A binder for this site has to cover a greasy patch of alanine, leucine and phenylalanine side chains while accommodating the acidic and basic residues around it. The target is an Fe2OG dioxygenase domain-containing protein from Pseudomonadota, and the binder is a nanobody. All structures and binding effects here are computed predictions, with no experiments behind them.

Target sequence: MSPEAIADAIADTIAAELAEPGWCVVPNYLDAAETAGLRQECLTAHAKNTFHRAGVGRGTAEIRDEIRGDQVLWIDETTAGPALKTVLSKLEALRLSVNRHLFLGLFDVELHFAVYPSGAGYRRHLDRFQDDDRRTLTVILYLNENWSAADGGLLRFWPNQAEAALEIEPSGGTLVTFLSDRFWHEVAPAQRQRLSLTGWFRRR

Starting nanobody: QVQLQESGGGLVQAGGSLRLSCAASGNIRSLFAVGWYRQAPGKEREFVAAILLSGYTNYADSVKGRFTISRDNAKNTVYLQMNSLKPEDTAVYYCASRGPDYWGQGTQVTVSS

The predicted pose of the binder on its target:
Amino acid sequence: MSPEAIADAIADTIAAELAEPGWCVVPNYLDAAETAGLRQECLTAHAKNTFHRAGVGRGTAEIRDEIRGDQVLWIDETTAGPALKTVLSKLEALRLSVNRHLFLGLFDVELHFAVYPSGAGYRRHLDRFQDDDRRTLTVILYLNENWSAADGGLLRFWPNQAEAALEIEPSGGTLVTFLSDRFWHEVAPAQRQRLSLTGWFRRR
Amino acid sequence: QVQLQESGGGLVQAGGSLRLSCAASGNIRSLFAVGWYRQAPGKEREFVAAILLSGYTNYADSVKGRFTISRDNAKNTVYLQMNSLKPEDTAVYYCASRGPDYWGQGTQVTVSS
Repeated sequence: MSPEAIADAIADTIAAELAEPGWCVVPNYLDAAETAGLRQECLTAHAKNTFHRAGVGRGTAEIRDEIRGDQVLWIDETTAGPALKTVLSKLEALRLSVNRHLFLGLFDVELHFAVYPSGAGYRRHLDRFQDDDRRTLTVILYLNENWSAADGGLLRFWPNQAEAALEIEPSGGTLVTFLSDRFWHEVAPAQRQRLSLTGWFRRR
Repeated sequence: QVQLQESGGGLVQAGGSLRLSCAASGNIRSLFAVGWYRQAPGKEREFVAAILLSGYTNYADSVKGRFTISRDNAKNTVYLQMNSLKPEDTAVYYCASRGPDYWGQGTQVTVSS
């Protein structure tokens, strides 16, 4: 099977799941080398003290540790390392494929590395803010190595708020993607540092 | 494989309403989404609205609150209810699936002042 045929099959699967039920979990979206490379770029930047505490809300975001405890570094693609550039290229292919299949009008992507220190979490929320409706499709790429049940740190995800959450391990290489205004989710505290590349495809 | 056919266009006075239909000749469930586009004379084709298989909807800002897209899978049909029509809504309206892959032939909507 050619690389193009594999890419098309993955894109069709993601588009089908986003069409119904509106979310998709793809294990091994990044292979081991891609995941390890991106993890190293994240950790190198974090060690250089380039991250800042994440805020909540729109515009002049307020830091609220009781709501979310991650540290973030917003991606500047002009300074992206080789691993990040590879991932950006994969996400661009995804943007084009999703637009073709679903008419979502995805214009660009805003991404950040997220580092949750041990014990930090993020309370249940929606990603699209009431007065900032450009965020259309959420993407989360997990970068962790050797995650186990004892580590905690599950993504809790409500396909329907009236029912029990799905619990998704933040295993390295996994993509989680969903319509940003539809699905409540939270990050449970972990017993170790928890890493992701997180962001949003936005419409104009 | 799938063919799309628009209907419901016509002449209407400003402030009036029309309902457009997009009938599919194949299994509409194989279409992840159906969109409506329009093209006025001398202008580029522009997005109007889309509906995903789940019922999730997306609207252009210029039509929000006036137009409603819906689907009836049993009838293999997608509808565009257009209310509070304005002369600037005058265009040929097209339904589409998978972006540019499947288009209908279009239906003319003319809104007189």

Numbering is sequential along each chain, with no antibody scheme. Substitutions are always in the binder, and each round is compared with the baseline, the best design so far.

## Round 1

In CDR2, leucine 53 goes to tyrosine and tyrosine 56 to histidine. Leu53 touches target Ala19 and Glu20, while Tyr56 lies against target Leu179, Asp181 and Arg182, hydrogen bonding to Asp181. Computed binding goes down sharply. No reliable pose emerges, so contacts cannot explain the loss.

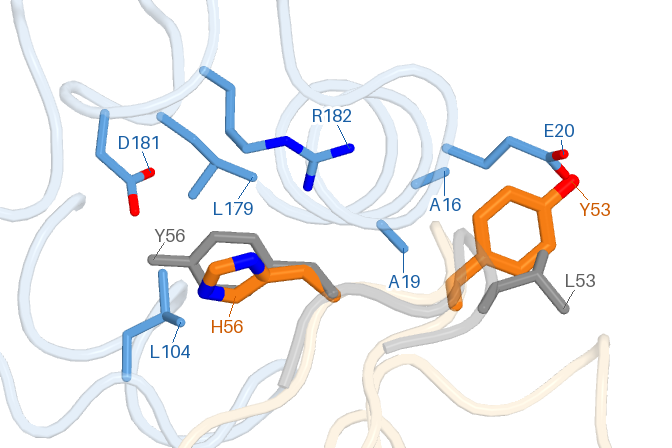
Positions 53 and 56 overlaid on the baseline pose near target Ala19, Glu20 and Asp181, with old side chains gray, new ones orange and target residues blue. Here and below, any dashes link polar atoms that lie close in one sampled model; the text counts only contacts that most of the models share.

## Round 2

The substitution is phenylalanine 32 to arginine, in CDR1. The ring contacts target Ala15, Ala16, Ala19, His101 and Leu102. The predicted effect is positive, and Arg32 joins the baseline. It still covers Ala16 and Ala19 and forms a salt bridge with target Asp12. Arginine's long stem and charged tip plausibly suit this partly nonpolar, partly acidic helix.

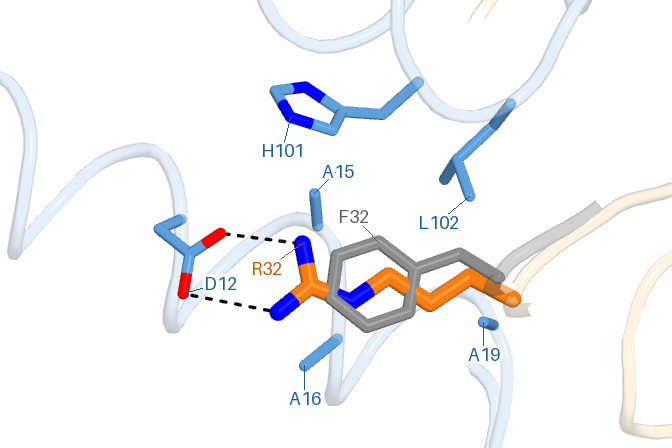
Phenylalanine 32 to arginine, beside target Asp12, Ala16 and Ala19.

## Round 3

Leucine 52 becomes valine and leucine 53 becomes arginine. Leu52 meets target Ala19, Leu102 and Leu104, and Leu53 meets Ala19 and Glu20. The modelled interface deteriorates. Arg53 pairs with Glu20, but Val52 misses Leu104, and binder Ser54 loses a hydrogen bond to Ala19. An exposed salt bridge may not repay these losses.

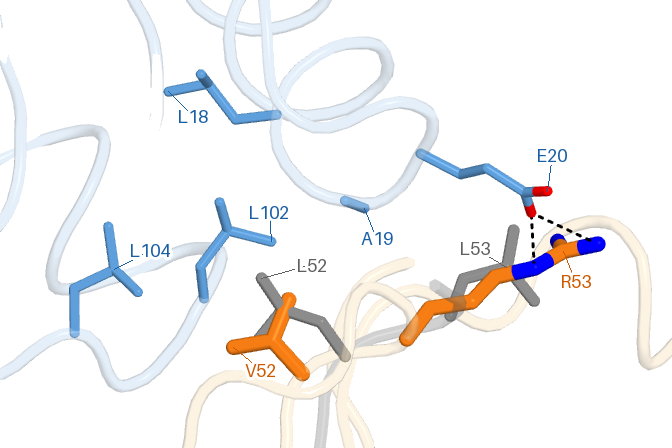
Leucine 52 to valine and leucine 53 to arginine, near target Ala19 and Glu20.

## Round 4

In CDR3, alanine 96 goes to valine and arginine 98 to proline. Ala96 only grazes target Phe103, and Arg98 rests on target His101, close to the like charge of target Arg100. The pair is predicted to stabilize the complex, and both are kept. Val96 and Pro98 each contact Phe103. Fuller packing and relief of repulsion could both contribute.

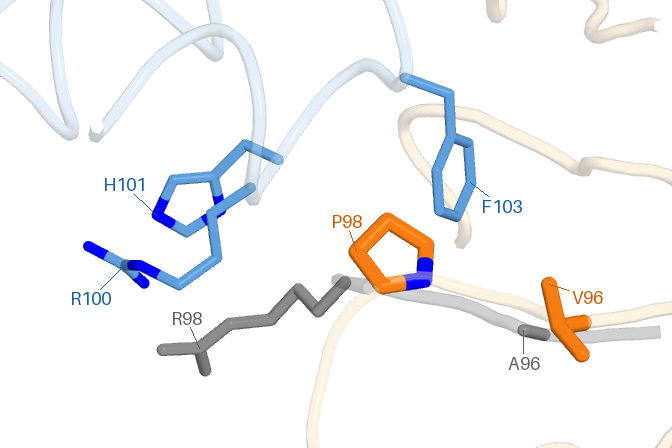
Alanine 96 to valine and arginine 98 to proline, with target Arg100, His101 and Phe103.

## Round 5

Proline 98, which touches target His101 and Phe103, changes to lysine. This variant is predicted to bind much more weakly. Lys98 keeps those contacts, adds target Leu102 and hydrogen bonds to the backbone of target Arg100. Returning a positive charge beside that arginine probably outweighs the gains.

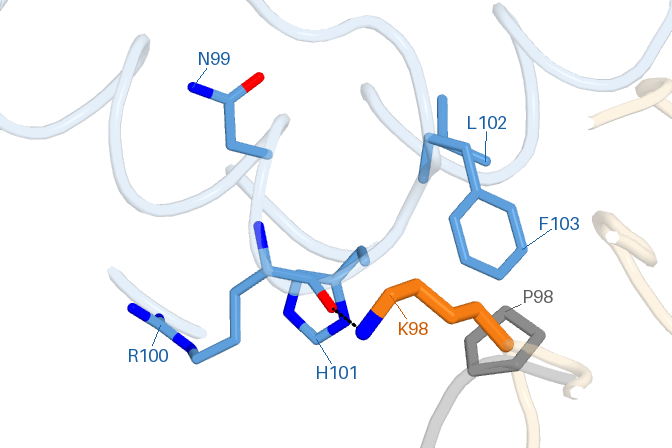
Proline 98 to lysine, along target Arg100 to Phe103.

## Round 6

Tyrosine 56 goes to phenylalanine and valine 96 to alanine. Tyr56 now contacts target Leu104, Leu179 and Arg182 and hydrogen bonds to target Arg128, while Val96 touches target Phe103. The predicted effect is strongly negative. Phe56 has more neighbours but cannot bond to Arg128, and Ala96 offers Phe103 less surface. Either could be costly.

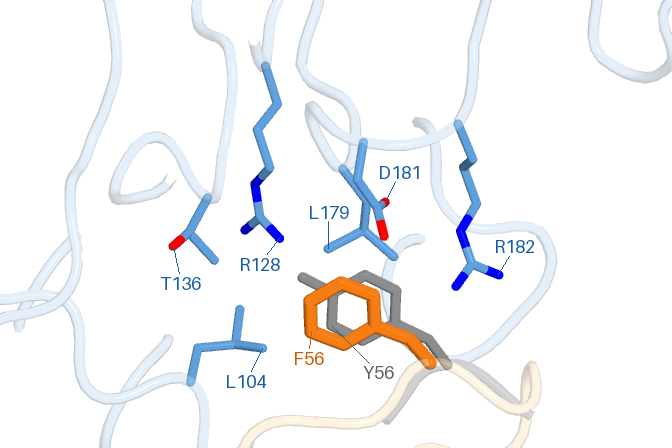
Tyrosine 56 to phenylalanine, among target Leu104, Arg128 and Leu179.

## Round 7

The substitutions are serine 54 to alanine and tyrosine 56 to histidine. Ser54 hydrogen bonds to target Ala19, and Tyr56 spans target Leu104, Arg128, Leu179 and Arg182. Computed binding goes down steeply. Ala54 keeps the backbone bond to Ala19 but not the side-chain one, and His56 retains only Leu179. The missing hydroxyls and smaller ring are likely causes.

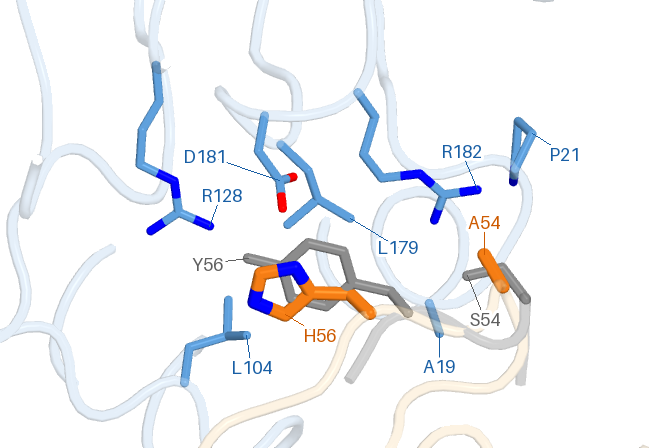
Serine 54 to alanine and tyrosine 56 to histidine, near target Ala19, Arg128 and Leu179.

## Round 8

Leucine 52, against target Ala19 and Leu102, becomes valine, and valine 96, against target Phe103, becomes serine. The modelled interface deteriorates badly. Val52 keeps both partners, but Ser96 hardly reaches Phe103, and binder Tyr56 loses its bond to target Arg128. Smaller side chains probably leave the nonpolar patch poorly covered.

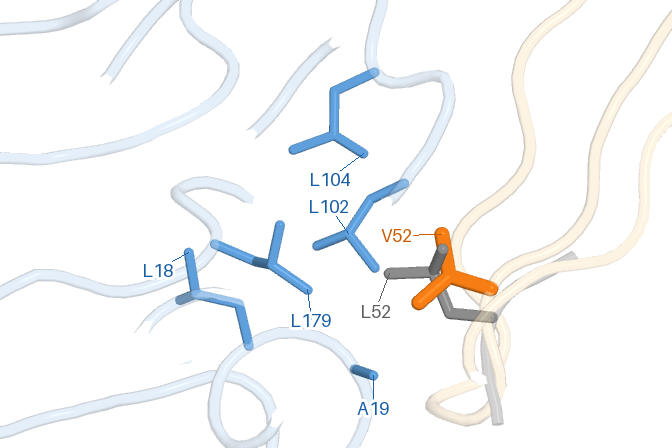
Leucine 52 to valine, beside target Ala19 and Leu102.

## Round 9

Leucine 52 changes to phenylalanine at the same spot, between target Ala19 and Leu102. The substitution is predicted to destabilize the complex greatly. Phe52 additionally reaches target Leu104 and Leu179, while binder Tyr56 gives up Leu104 and trades its bond with target Arg128 for one with Asp181. The larger ring seems to crowd its neighbour.

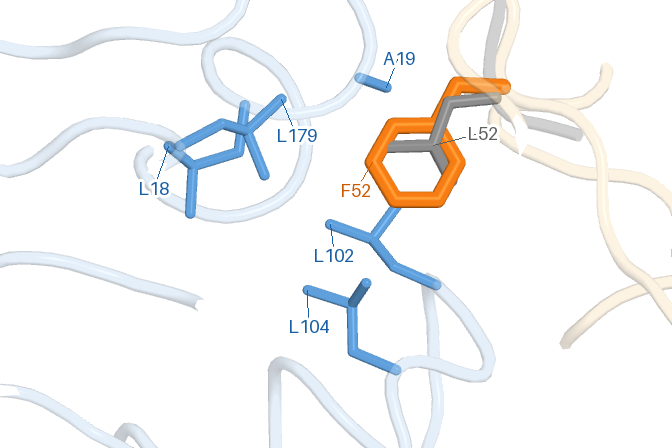
Leucine 52 to phenylalanine, with target Ala19, Leu102, Leu104 and Leu179.

## Round 10

Tyrosine 56, the hydrogen-bond partner of target Arg128, goes to phenylalanine on its own. Computed binding goes down. Phe56 adds contacts with target Thr136 and Asp181 but loses that bond, suggesting that the hydroxyl matters. The loss is milder than in round 6, which implies that valine also serves better than alanine at 96.

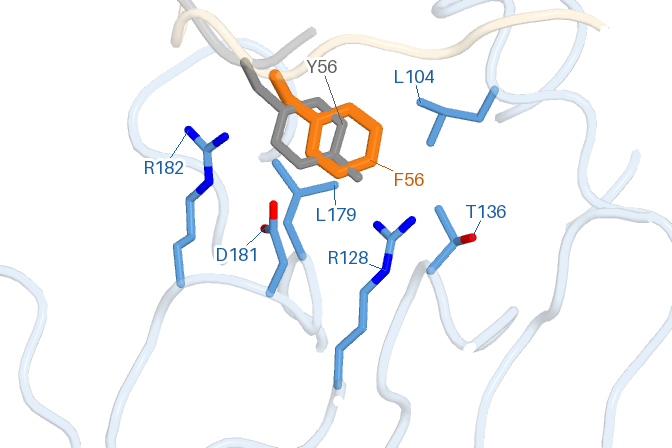
Tyrosine 56 to phenylalanine, near target Arg128, Thr136 and Asp181.

## Round 11

In CDR3, proline 98 goes to tyrosine and proline 100 to lysine. Pro98 touches target His101 and Phe103, whereas Pro100 has no consistent partner. The modelled interface improves, and both enter the baseline.

Tyr98 lies on target His101 and Leu102 and hydrogen bonds to the backbone of target Ala16. Binder Lys100 and Phe47 reach Phe103, and binder Gly99 makes backbone hydrogen bonds to target Arg100 and His101, although binder Arg32 loses its salt bridge. Removing two prolines may let the loop settle closer, but neither substitution can be credited alone.

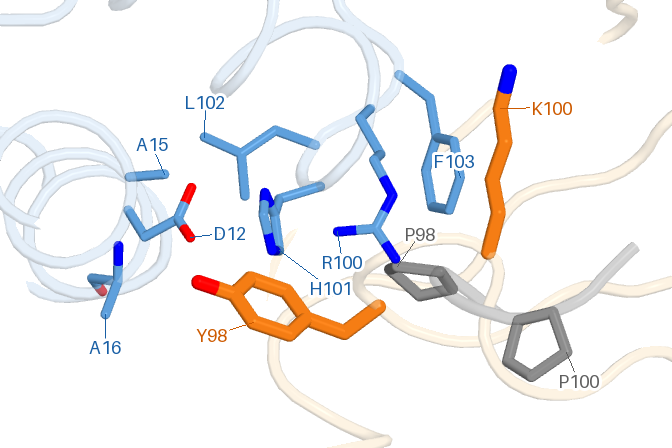
Proline 98 to tyrosine and proline 100 to lysine, with target Ala16, His101 and Phe103.

## Round 12

Arginine 29 becomes methionine and leucine 52 becomes phenylalanine. Arg29 brushes target His101, and Leu52 contacts target Ala19 and Leu102. The design is predicted to bind far more weakly. The pose changes, leaving Phe52 on target Thr13 and Val26 and Met29 without a regular partner. As in round 9, the ring may be too bulky.

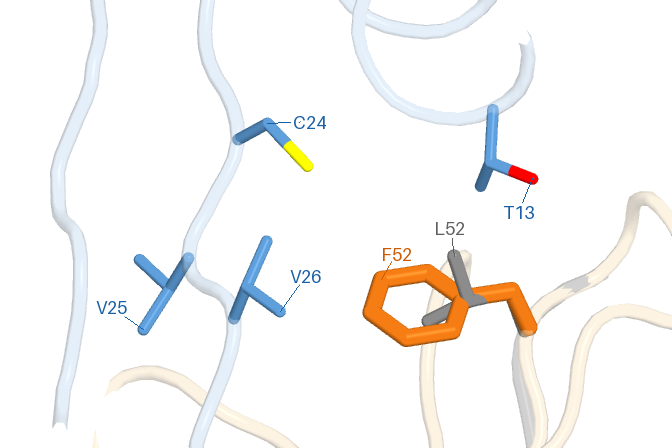
Leucine 52 to phenylalanine in an overlay of the two designs, near target Thr13 and Val26.

## Round 13

In CDR1, arginine 29 goes to tyrosine and arginine 32 to methionine. Arg29 skims target His101, and Arg32 covers target Ala16 and Ala19. The predicted effect is heavily negative. Without a trustworthy pose, the cause remains unclear.

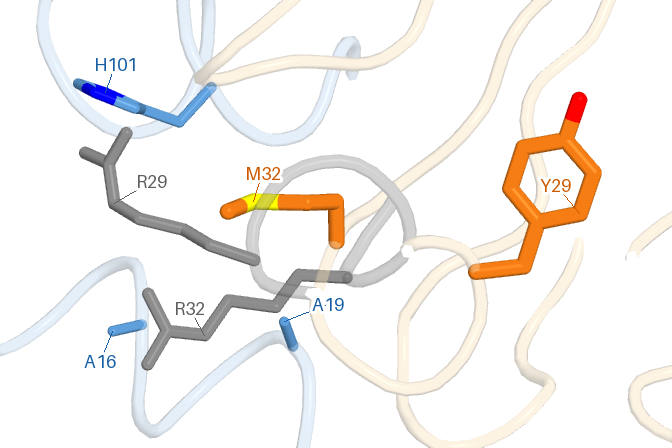
Arginine 29 to tyrosine and arginine 32 to methionine, overlaid near target Ala16, Ala19 and His101.

## Round 14

Alanine 33 changes to tryptophan and valine 34 to isoleucine. Ala33 sits against target Leu102 and Phe103, and Val34 makes slight contact with Phe103. Computed binding goes down a long way. The nanobody docks differently, with Trp33 on target Val25 and Pro27 and Ile34 lacking stable contact. An indole probably cannot fit the space that held a methyl group.

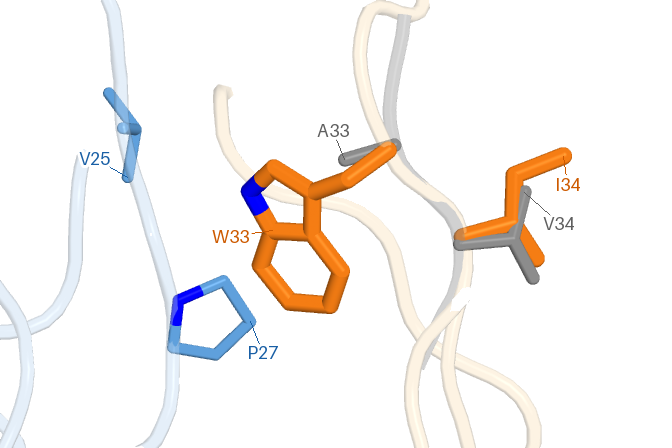
Alanine 33 to tryptophan and valine 34 to isoleucine, overlaid near target Val25 and Pro27.

## Round 15

Leucine 53, touching target Glu20, goes to tyrosine, and valine 96, touching target Phe103, goes to isoleucine. The pair is predicted to destabilize the complex. Both keep their partners, but binder Arg32, Phe47 and Tyr59 lose contact with target Ala16, Phe103 and Arg203, respectively. The added bulk may shift the fit.

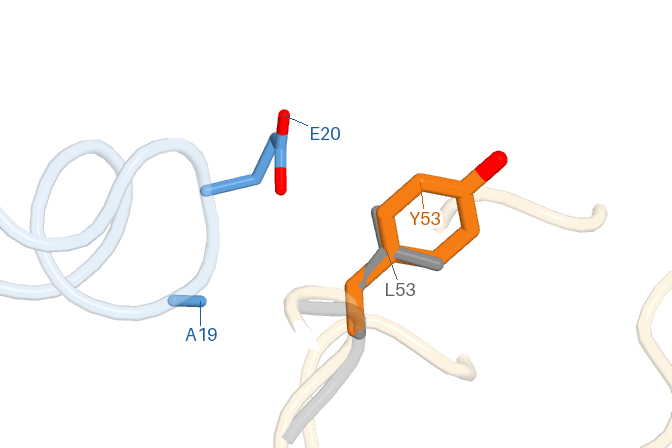
Leucine 53 to tyrosine, beside target Ala19 and Glu20.

## What the predictions favor

The best design comes from round 11 and carries Arg32, Val96, Tyr98 and Lys100. Its interface is confidently modelled, and it is predicted to bind much more tightly than the starting nanobody.

Final sequence: QVQLQESGGGLVQAGGSLRLSCAASGNIRSLRAVGWYRQAPGKEREFVAAILLSGYTNYADSVKGRFTISRDNAKNTVYLQMNSLKPEDTAVYYCVSYGKDYWGQGTQVTVSS

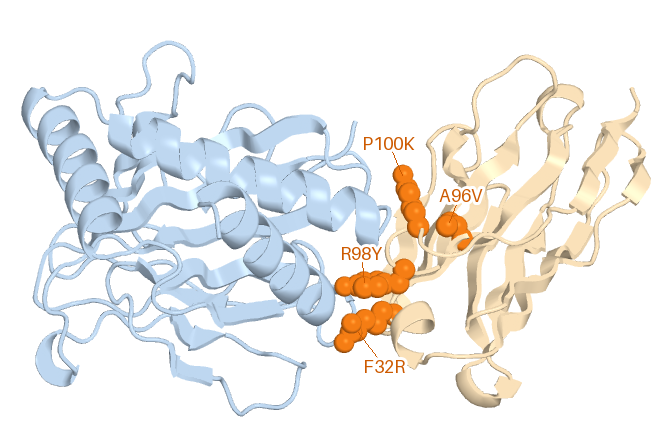
The final complex, with the target pale blue, the binder pale orange and the substituted side chains as orange spheres.

The predictions favor a close nonpolar enclosure for target Phe103, supplied by binder Ala33, Tyr37, Phe47, Ala50, Val96 and the stem of Lys100. Against the target helix bearing Ala16 and Ala19, they favor arginine at 32 and leucine at 52, with Ser54 hydrogen bonding to the backbone. Tyrosines at 56 and 98 combine ring packing with hydrogen bonds, to target Arg128 and Ala16 respectively. At the rim, binder Asp61 and Asp101 pair with target Arg203 and Arg100.

The clearest things to avoid are a positive charge at 98, phenylalanine at 52 and loss of the hydroxyl at 56. Paired substitutions also warn against bulk at 33 and a smaller side chain at 96. On this surface, extra contacts alone do not ensure better predicted binding.